# Minibinder variants against an ACT domain-containing protein

The binder covered a surface of the target, an ACT domain-containing protein, formed mainly by strands, with loops and a helix at its margins. Aromatic and aliphatic side chains lay there among polar and charged ones. The 92-residue minibinder met this surface chiefly through its fourth strand and second helix.

Target sequence: MKITQISIFIENQSGRLWEVCNILGENGINIRALSLADTSDFGILRLIVNDPEKAYNILKENEFTVGKTDVIAVEVPDKPGGLAQILKILRDNNINVEYMYAFVERSGEEAIMIFRFDETEKAIEALNNNGIKTLKGEEIYKL

Starting binder sequence: GRIYKMDFPDYPDLSVEEAIFYRNEKGRFIILLYVNFKGKPRELYEYFSDPKFLDKIRENPYDEEAVEKLVAEKINRNLKAIYEYLEELYGQ

This is the structural model for those sequences.
């Protein structure tokens, strides 16, 4: 049920984001979702890619501080109030969302959101028990 | 250059055991951090391309104490980002 996020500690300086994207593109790696959590001089670039092991190795070889983090892909009803429905389930179960971001591709007619929870297994159980689907890596990487 | 033992009141789970700074073979200024995070040793590094920071380093190329102060200030200014990254990788 968990998928692999690539987490990059990256300087908030012109050209650094381009450098990451260019290296990945030259090596045939597609970015499926991204989020940049920015602070003063540095931020955390979060990526979901089609080949996380290849991306990790390539970025590490190119002297980026890079790691792998487990996250959850969730199908979200693509209609008014759909995300609120998800967030209500999490609230009712006292689960905090540490961060979330949108996935580029859809799962059929549903949207996909990437989540990091403080209580991951509890979150998966609560969502599934309420009819909300969490996606496996094999369902995500080939979209 | 080296800085030993940095503690941070706002981040009691994190300390820098050693910070090493140098120029690599590509001329990039590297800061390598060996930290204790939640009781376990971790490392992270990044190179710096910010021209304002690099210009300050160049103004005092032979004054190791001045360079150490600049590096320490850079680490302290970025503690939130450093902590959040370590928490993301090792916090669960």
């Amino acid at each position: 049920m968990k998928i692999t996020q690539i987490s990059i500690f990256i300087e908030n300086q012109s050209g650094r984001l381009w450098e990451v994207c260019n290296i990945l593109g030259e090596n045939g790696i597609n970015i499926r979702a991204l989020s940049l959590a920015d602070t003063s001089d540095f931020g955390i670039l979060r990526l979901i890619v089609n080949d996380p092991e290849k991306a990790y190795n390539i970025l590490k070889e190119n002297e980026f501080t890079v790691g792998k983090t487990d996250v959850i892909a969730v199908e979200v009803p693509d209609k008014p109030g759909g995300l609120a429905q998800i967030l209500k389930i999490l609230r009712d179960n006292n689960i905090n969302v540490e961060y979330m971001y949108a996935f580029v591709e859809r799962s059929g007619e549903e949207a996909i959101m990437i989540f990091r929870f403080d209580e991951t297994e509890k979150a998966i159980e609560a969502l599934n028990n309420n009819g909300i689907k969490t996606l496996k890596g094999e369902e995500i990487y080939k979209l | 250059g080296r800085i030993y033992k940095m503690d941070f009141p706002d981040y009691p789970d994190l300390s820098v055991e050693e910070a090493i700074f140098y120029r690599n073979e590509k001329g990039r200024f590297i800061i390598l951090l060996y930290v204790n995070f939640k009781g376990k040793p971790r490392e992270l590094y990044e190179y710096f391309s910010d021209p304002k920071f690099l210009d300050k380093i160049r103004e005092n190329p032979y004054d190791e104490e001045a360079v150490e102060k600049l590096v320490a200030e850079k680490i302290n200014r970025n503690l939130k980002a450093i902590y959040e990254y370590l928490e993301e990788l090792y916090g669960q």

Binding was never measured, and all structures and outcomes described here are computed predictions. Each round applied mutations to the running best binder and was judged against it.

## The end of the second helix

Round 1 introduced E88->W. The binder's glutamate had formed hydrogen bonds to target Q5 and S7 and a salt bridge to target R46, while resting against target T69 and Y99. Modelled in complex with the target, the variant was seemingly a far weaker binder, and it was dropped. The tryptophan could not be placed reliably, but a bulky, uncharged ring probably could not replace the carboxylate in this polar network.

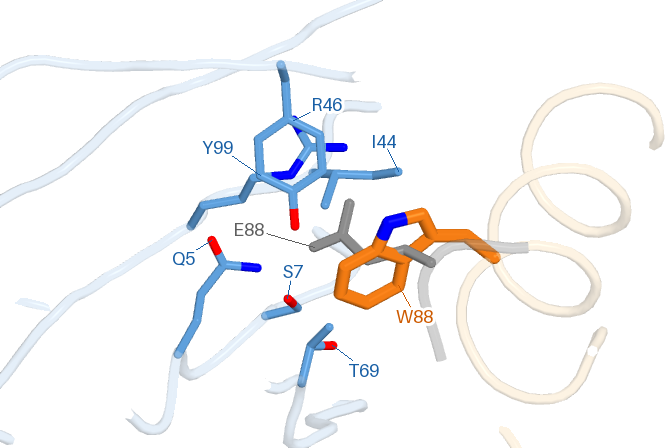
Binder mutation E88->W near target Q5, S7, R46 and Y99, with the old side chain gray, the new one orange and target residues blue. Each close-up shows one of several predicted models, with close polar atoms joined by dashes; the description keeps to bonds found in a majority of the models.

Round 2 combined Y85->F/L89->V. The tyrosine had lain against target S7, I8, F9, I44 and T65 and hydrogen-bonded to the target backbone, and the leucine had touched target G67. Given this pair, the model expected improved binding, and the variant became the running best. Binder F85 gave up the hydrogen bonds but kept the packing and added target V66, while binder V89 still met target G67. The helix may have seated better, although neither mutation was tested alone.

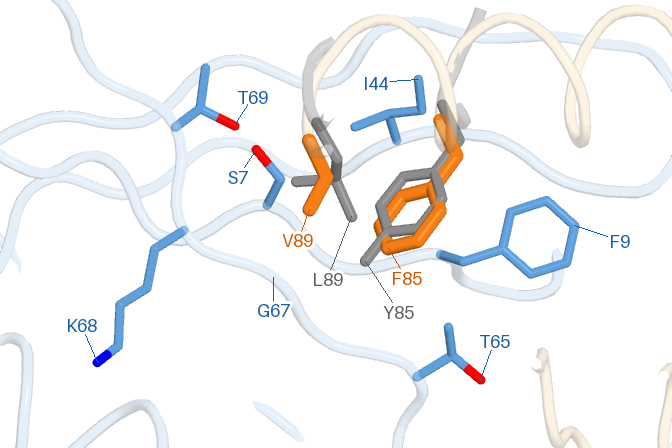
Binder mutations Y85->F/L89->V with target S7, F9, I44, T65 and G67.

## The fourth strand and surrounding positions

Round 3 tested Y45->S, replacing a tyrosine that had contacted target E63 and made a backbone hydrogen bond to target T65. Placed in the running best, the mutation was predicted to leave binding about where it was, and it was not kept. Serine retained only the backbone bond, suggesting that the main chain mattered more here than the ring.

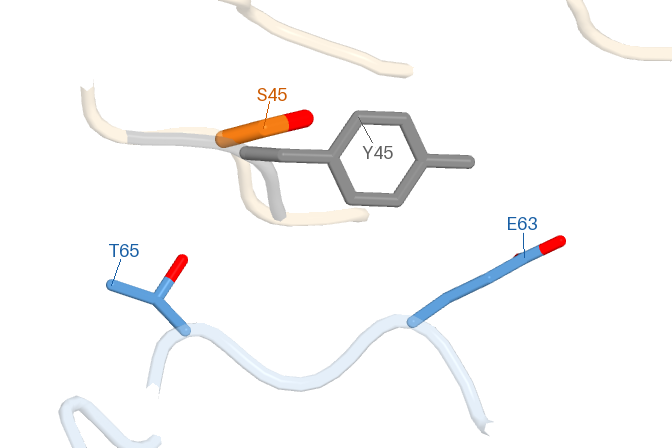
Binder mutation Y45->S beside target E63 and T65.

Round 4 paired N24->H/F48->I. The asparagine, on the second strand, had made no lasting target contact, and the phenylalanine had leaned on target F42. With the binder carrying both mutations, its affinity was predicted to rise, and both were carried forward. Binder H24 likewise found no steady partner, and binder I48 stayed against target F42. A branched aliphatic group may have fitted that ring better, but the contacts did not explain the gain.

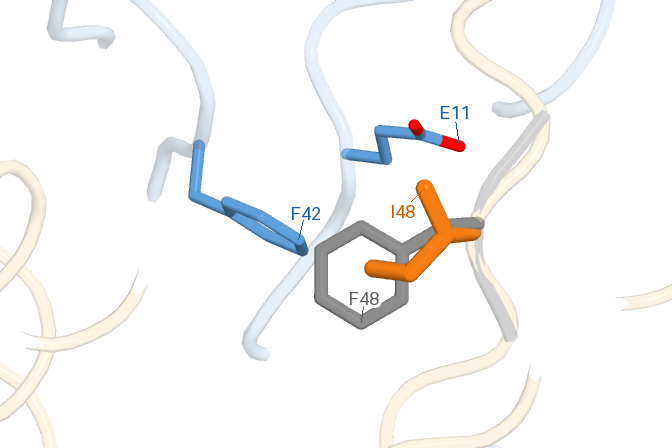
Binder mutation F48->I beside target E11 and F42.

Round 5 introduced E84->W/Q92->E, in the second helix and at the chain's end. The original residues had only grazed target I44 and R116, respectively. The prediction classed this mutant as affinity-reducing, and it was set aside. Binder W84 reached target T39, whereas binder E92 held no stable contact. The new packing apparently did not offset some other cost, perhaps the ring's bulk or the added terminal charge.

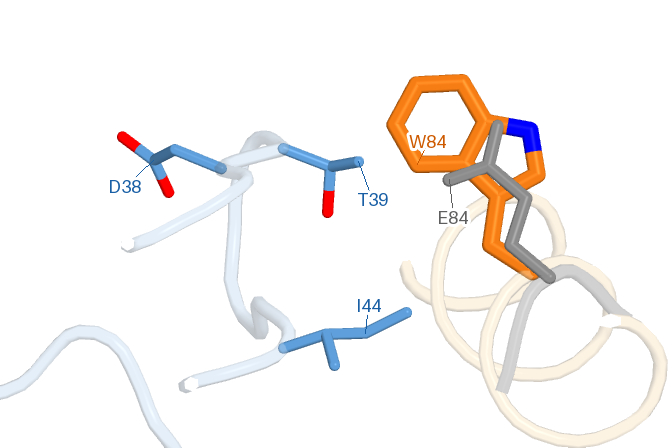
Binder mutation E84->W with target D38, T39 and I44.

Round 6 tested E46->L, at a fourth-strand glutamate that had rested on target F9 and F42. In the modelled complex this was an affinity-enhancing change, and it joined the running best. Leucine touched the same rings, and binder Y47 gained packing against target F64. Binder H24 gained a hydrogen bond, and binder R28 a salt bridge, to target E63. A nonpolar side chain probably suited the aromatic patch because it avoided the cost of stripping water from a carboxylate.

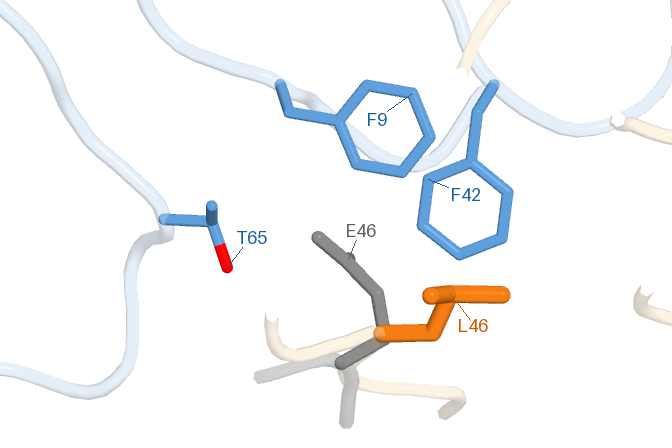
Binder mutation E46->L with target F9, F42 and T65.

## The face of the second helix and its partners

Round 7 combined D50->I/R77->A. The loop aspartate had made a backbone hydrogen bond to target E11, and the helical arginine a salt bridge to target D41. The model expected diminished binding from these mutations, so neither was kept. Binder I50 preserved the backbone bond and touched target Q13, but binder A77 merely brushed target S40. Loss of the salt bridge was a plausible cause, though it could not be separated from the loop mutation.

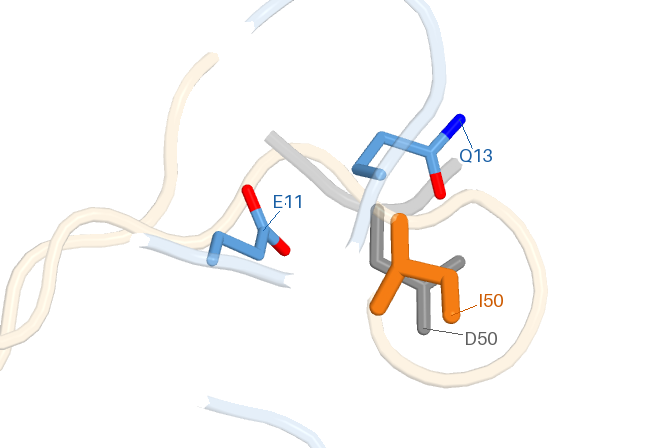
Binder mutation D50->I beside target E11 and Q13.

Round 8 introduced F85->M/E88->Y. The phenylalanine had covered the patch around target F9 and I44, and the glutamate had bonded to target Q5, S7 and R46. In the running best, the pair shifted predicted binding very unfavorably and was rejected. Methionine reached the same residues as the ring had. Tyrosine hydrogen-bonded to target R46 but lost the salt bridge and the bonds to target Q5 and S7. Together with round 1, this pointed to the missing carboxylate, although methionine may have contributed.

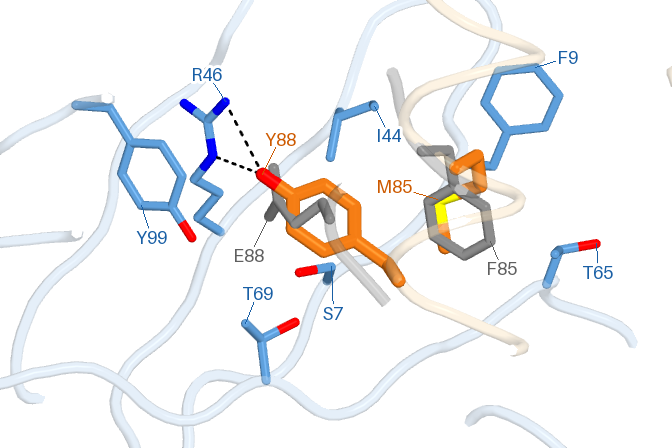
Binder mutations F85->M/E88->Y with target S7, F9, I44, R46 and T69.

Round 9 restored two starting residues through H24->N/F85->Y. The histidine had hydrogen-bonded to target E63, and the phenylalanine had sat against target F9, I44 and their neighbors. Affinity was expected to hold roughly steady, and the running best was unchanged. Asparagine kept the bond, while tyrosine kept most of the packing and bonded to the backbone of target V66 and G67. Either ring therefore seemed acceptable, hinting that the gains in rounds 2 and 4 owed more to the accompanying mutations.

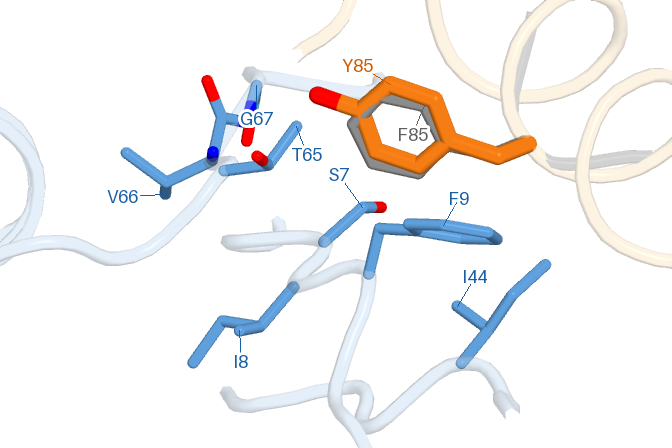
Binder mutation F85->Y with target F9, I44, V66 and G67.

Round 10 tested R77->K/A81->K. The arginine had paired with target D41, and the alanine had touched target F9, T39 and F42. The mutant was computed to be about affinity-neutral and was not adopted. Binder K77 maintained the salt bridge, and binder K81 extended to target G43 and I44. Binder L44 and I48, however, lost their contacts with the target's phenylalanines, so gains and losses may have cancelled.

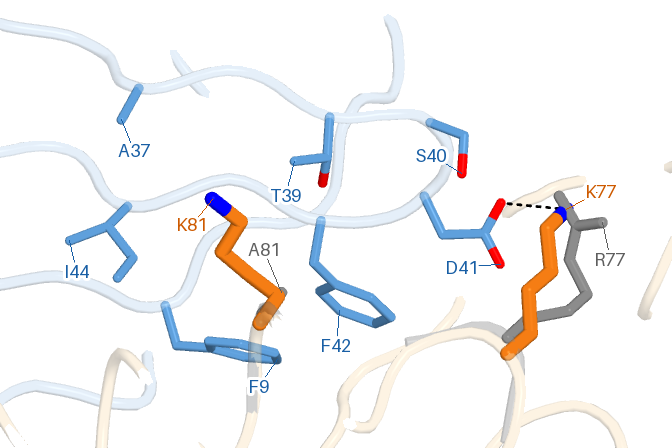
Binder mutations R77->K/A81->K with target F9, D41, F42 and I44.

Round 11 paired Y45->H/A81->M. The tyrosine had made its backbone bond to target T65, and the alanine had faced target F9, T39 and F42. For the modelled complex this was an essentially neutral change, and it was not retained. Histidine preserved the bond, while methionine exchanged target F42 for target G43 and I44. Binder position 81 appeared to accept long, flexible side chains without clear benefit.

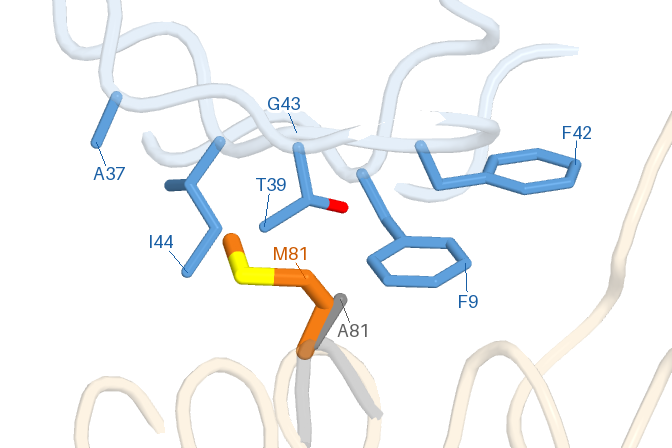
Binder mutation A81->M with target F9, T39, G43 and I44.

Round 12 introduced F85->D, replacing the ring that had spanned target S7, I8, F9, I44, T65 and V66. The modelled variant appeared to be a much weaker binder and was discarded. Aspartate touched only target F9, and binder E88 lost its packing against target R46 and T69. A short, charged group probably left this largely nonpolar patch poorly covered and unsettled the adjacent polar site.

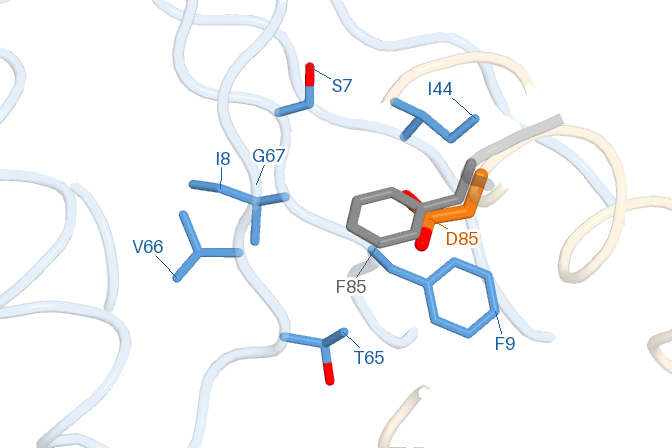
Binder mutation F85->D with target S7, I8, F9, I44, T65 and V66.

Round 13 combined F85->M/V89->D. The phenylalanine had occupied that same patch, and the valine had rested on target G67. Given both mutations, the model expected weaker binding, and the running best stood. Aspartate still met target G67, but methionine now reached only target S7, F9 and V66, and binder E88 lost some packing. Because methionine had covered the whole patch in round 8, the new charge may have disturbed this end of the helix.

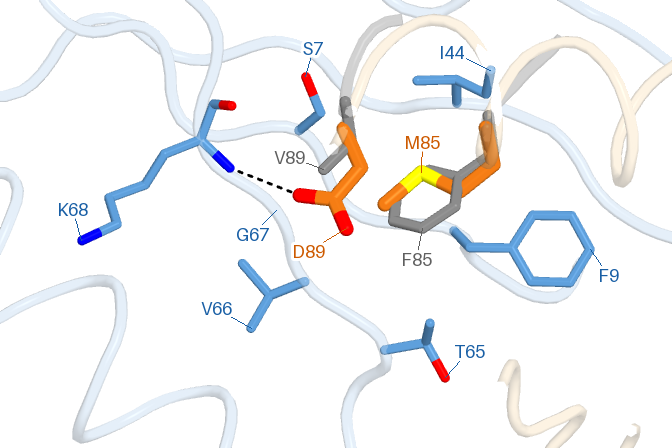
Binder mutations F85->M/V89->D with target S7, F9, I44, V66 and G67.

## The charged margins

Round 14 tested S49->H, at a loop serine that had hydrogen-bonded to target E11 through both backbone and side chain. In the running best, the mutation left predicted binding about where it was and was not kept. Histidine made both bonds and touched target R16, while binder R28 lost its salt bridge to target E19. The loop seemed to have room for a larger residue, with no net advantage.

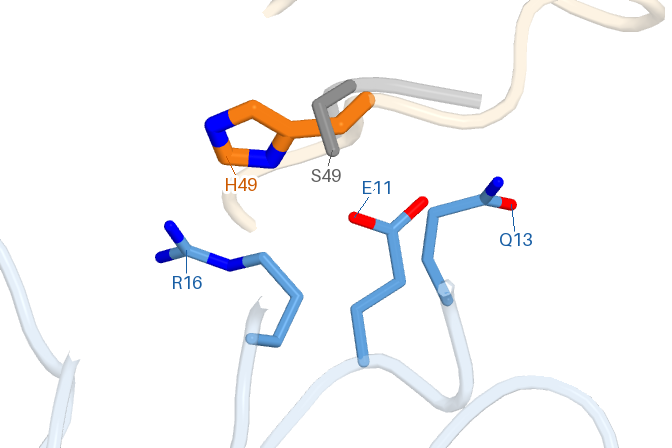
Binder mutation S49->H with target E11, Q13 and R16.

Round 15 introduced S49->K/R77->K, where the serine had bonded to target E11 and the arginine to target D41. With both lysines present, affinity was predicted to stay about level, and neither was adopted. Binder K49 kept the backbone bond and formed a salt bridge to target E19, but its closeness to the positive target R16 may have offset that attraction. Binder K77 again preserved the pairing with target D41.

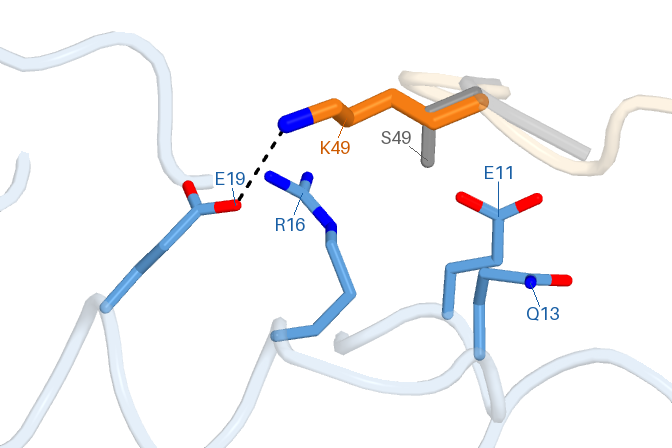
Binder mutation S49->K with target E11, Q13, R16 and E19.

Round 16 reversed a charge with E84->K, at a glutamate that had only skimmed target I44. The prediction classed the mutant as roughly affinity-neutral, and it was not carried forward. Lysine lay against target I44 but also approached target R46, so added packing may have been balanced by repulsion between like charges.

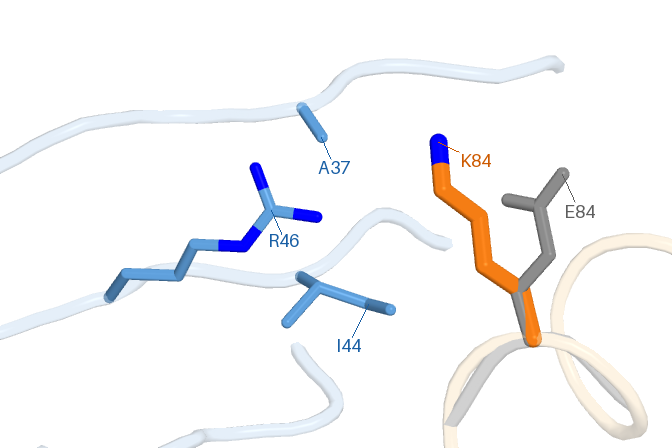
Binder mutation E84->K with target A37, I44 and R46.

## The aromatic patch

Round 17 paired L46->A/I82->T. The leucine had contacted target F9 and F42 from the strand, and the isoleucine had met target F9 from the helix. In the modelled complex this was an affinity-reducing change, and it was rejected. Alanine still touched both rings, but threonine scarcely reached target F9, and binder A81 lost contact with that ring. The smaller side chains probably covered the patch less fully, though their separate effects were unresolved.

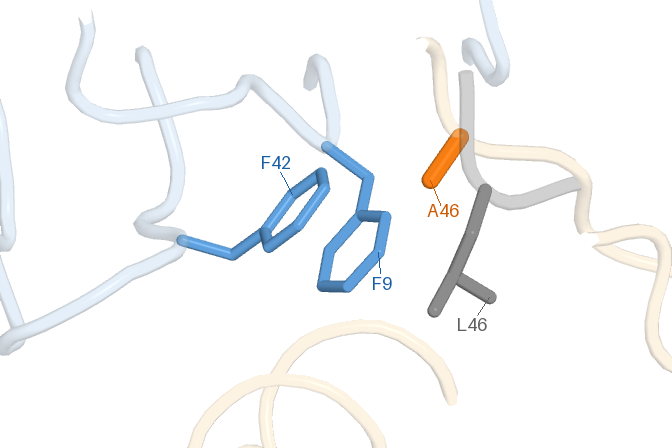
Binder mutation L46->A beside target F9 and F42.

## The whole interface

The best design overall came from round 6 and carried N24->H/E46->L/F48->I/Y85->F/L89->V. Its predicted binding was far better than that of the start, and its interface was modelled with confidence.

Final binder sequence: GRIYKMDFPDYPDLSVEEAIFYRHEKGRFIILLYVNFKGKPRELYLYISDPKFLDKIRENPYDEEAVEKLVAEKINRNLKAIYEFLEEVYGQ

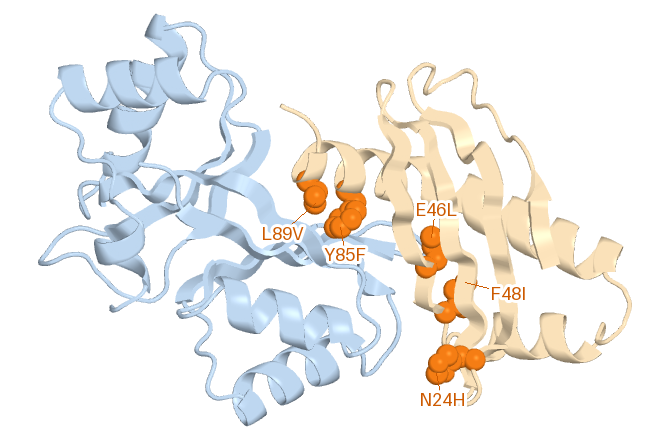
The final complex, with the target pale blue, the binder pale orange and side chains that differ from the start as orange spheres.

The predictions favored nonpolar cover over target F9, F42 and I44, supplied by binder L44, L46, I48, A81, I82 and an aromatic ring, phenylalanine or tyrosine, at position 85. Leucine at binder position 46 was the only improvement isolated by a single mutation. Beside this core, they favored binder E88 for the polar site of target Q5, S7 and R46, and a helix end that carried V89 against target G67.

At the margins, arginine or lysine at binder position 77 served to pair with target D41, alongside binder K74 and N78. Binder positions 45 and 49 tolerated the substitutions tried, all of which preserved their backbone hydrogen bonds. The predictions most strongly disfavored aspartate at binder position 85 and variants with an aromatic residue at 88. Evidence from paired mutations alone also argued against shrinking binder positions 46 and 82, removing the positive charge at 77, or placing tryptophan at 84 or aspartate at 89.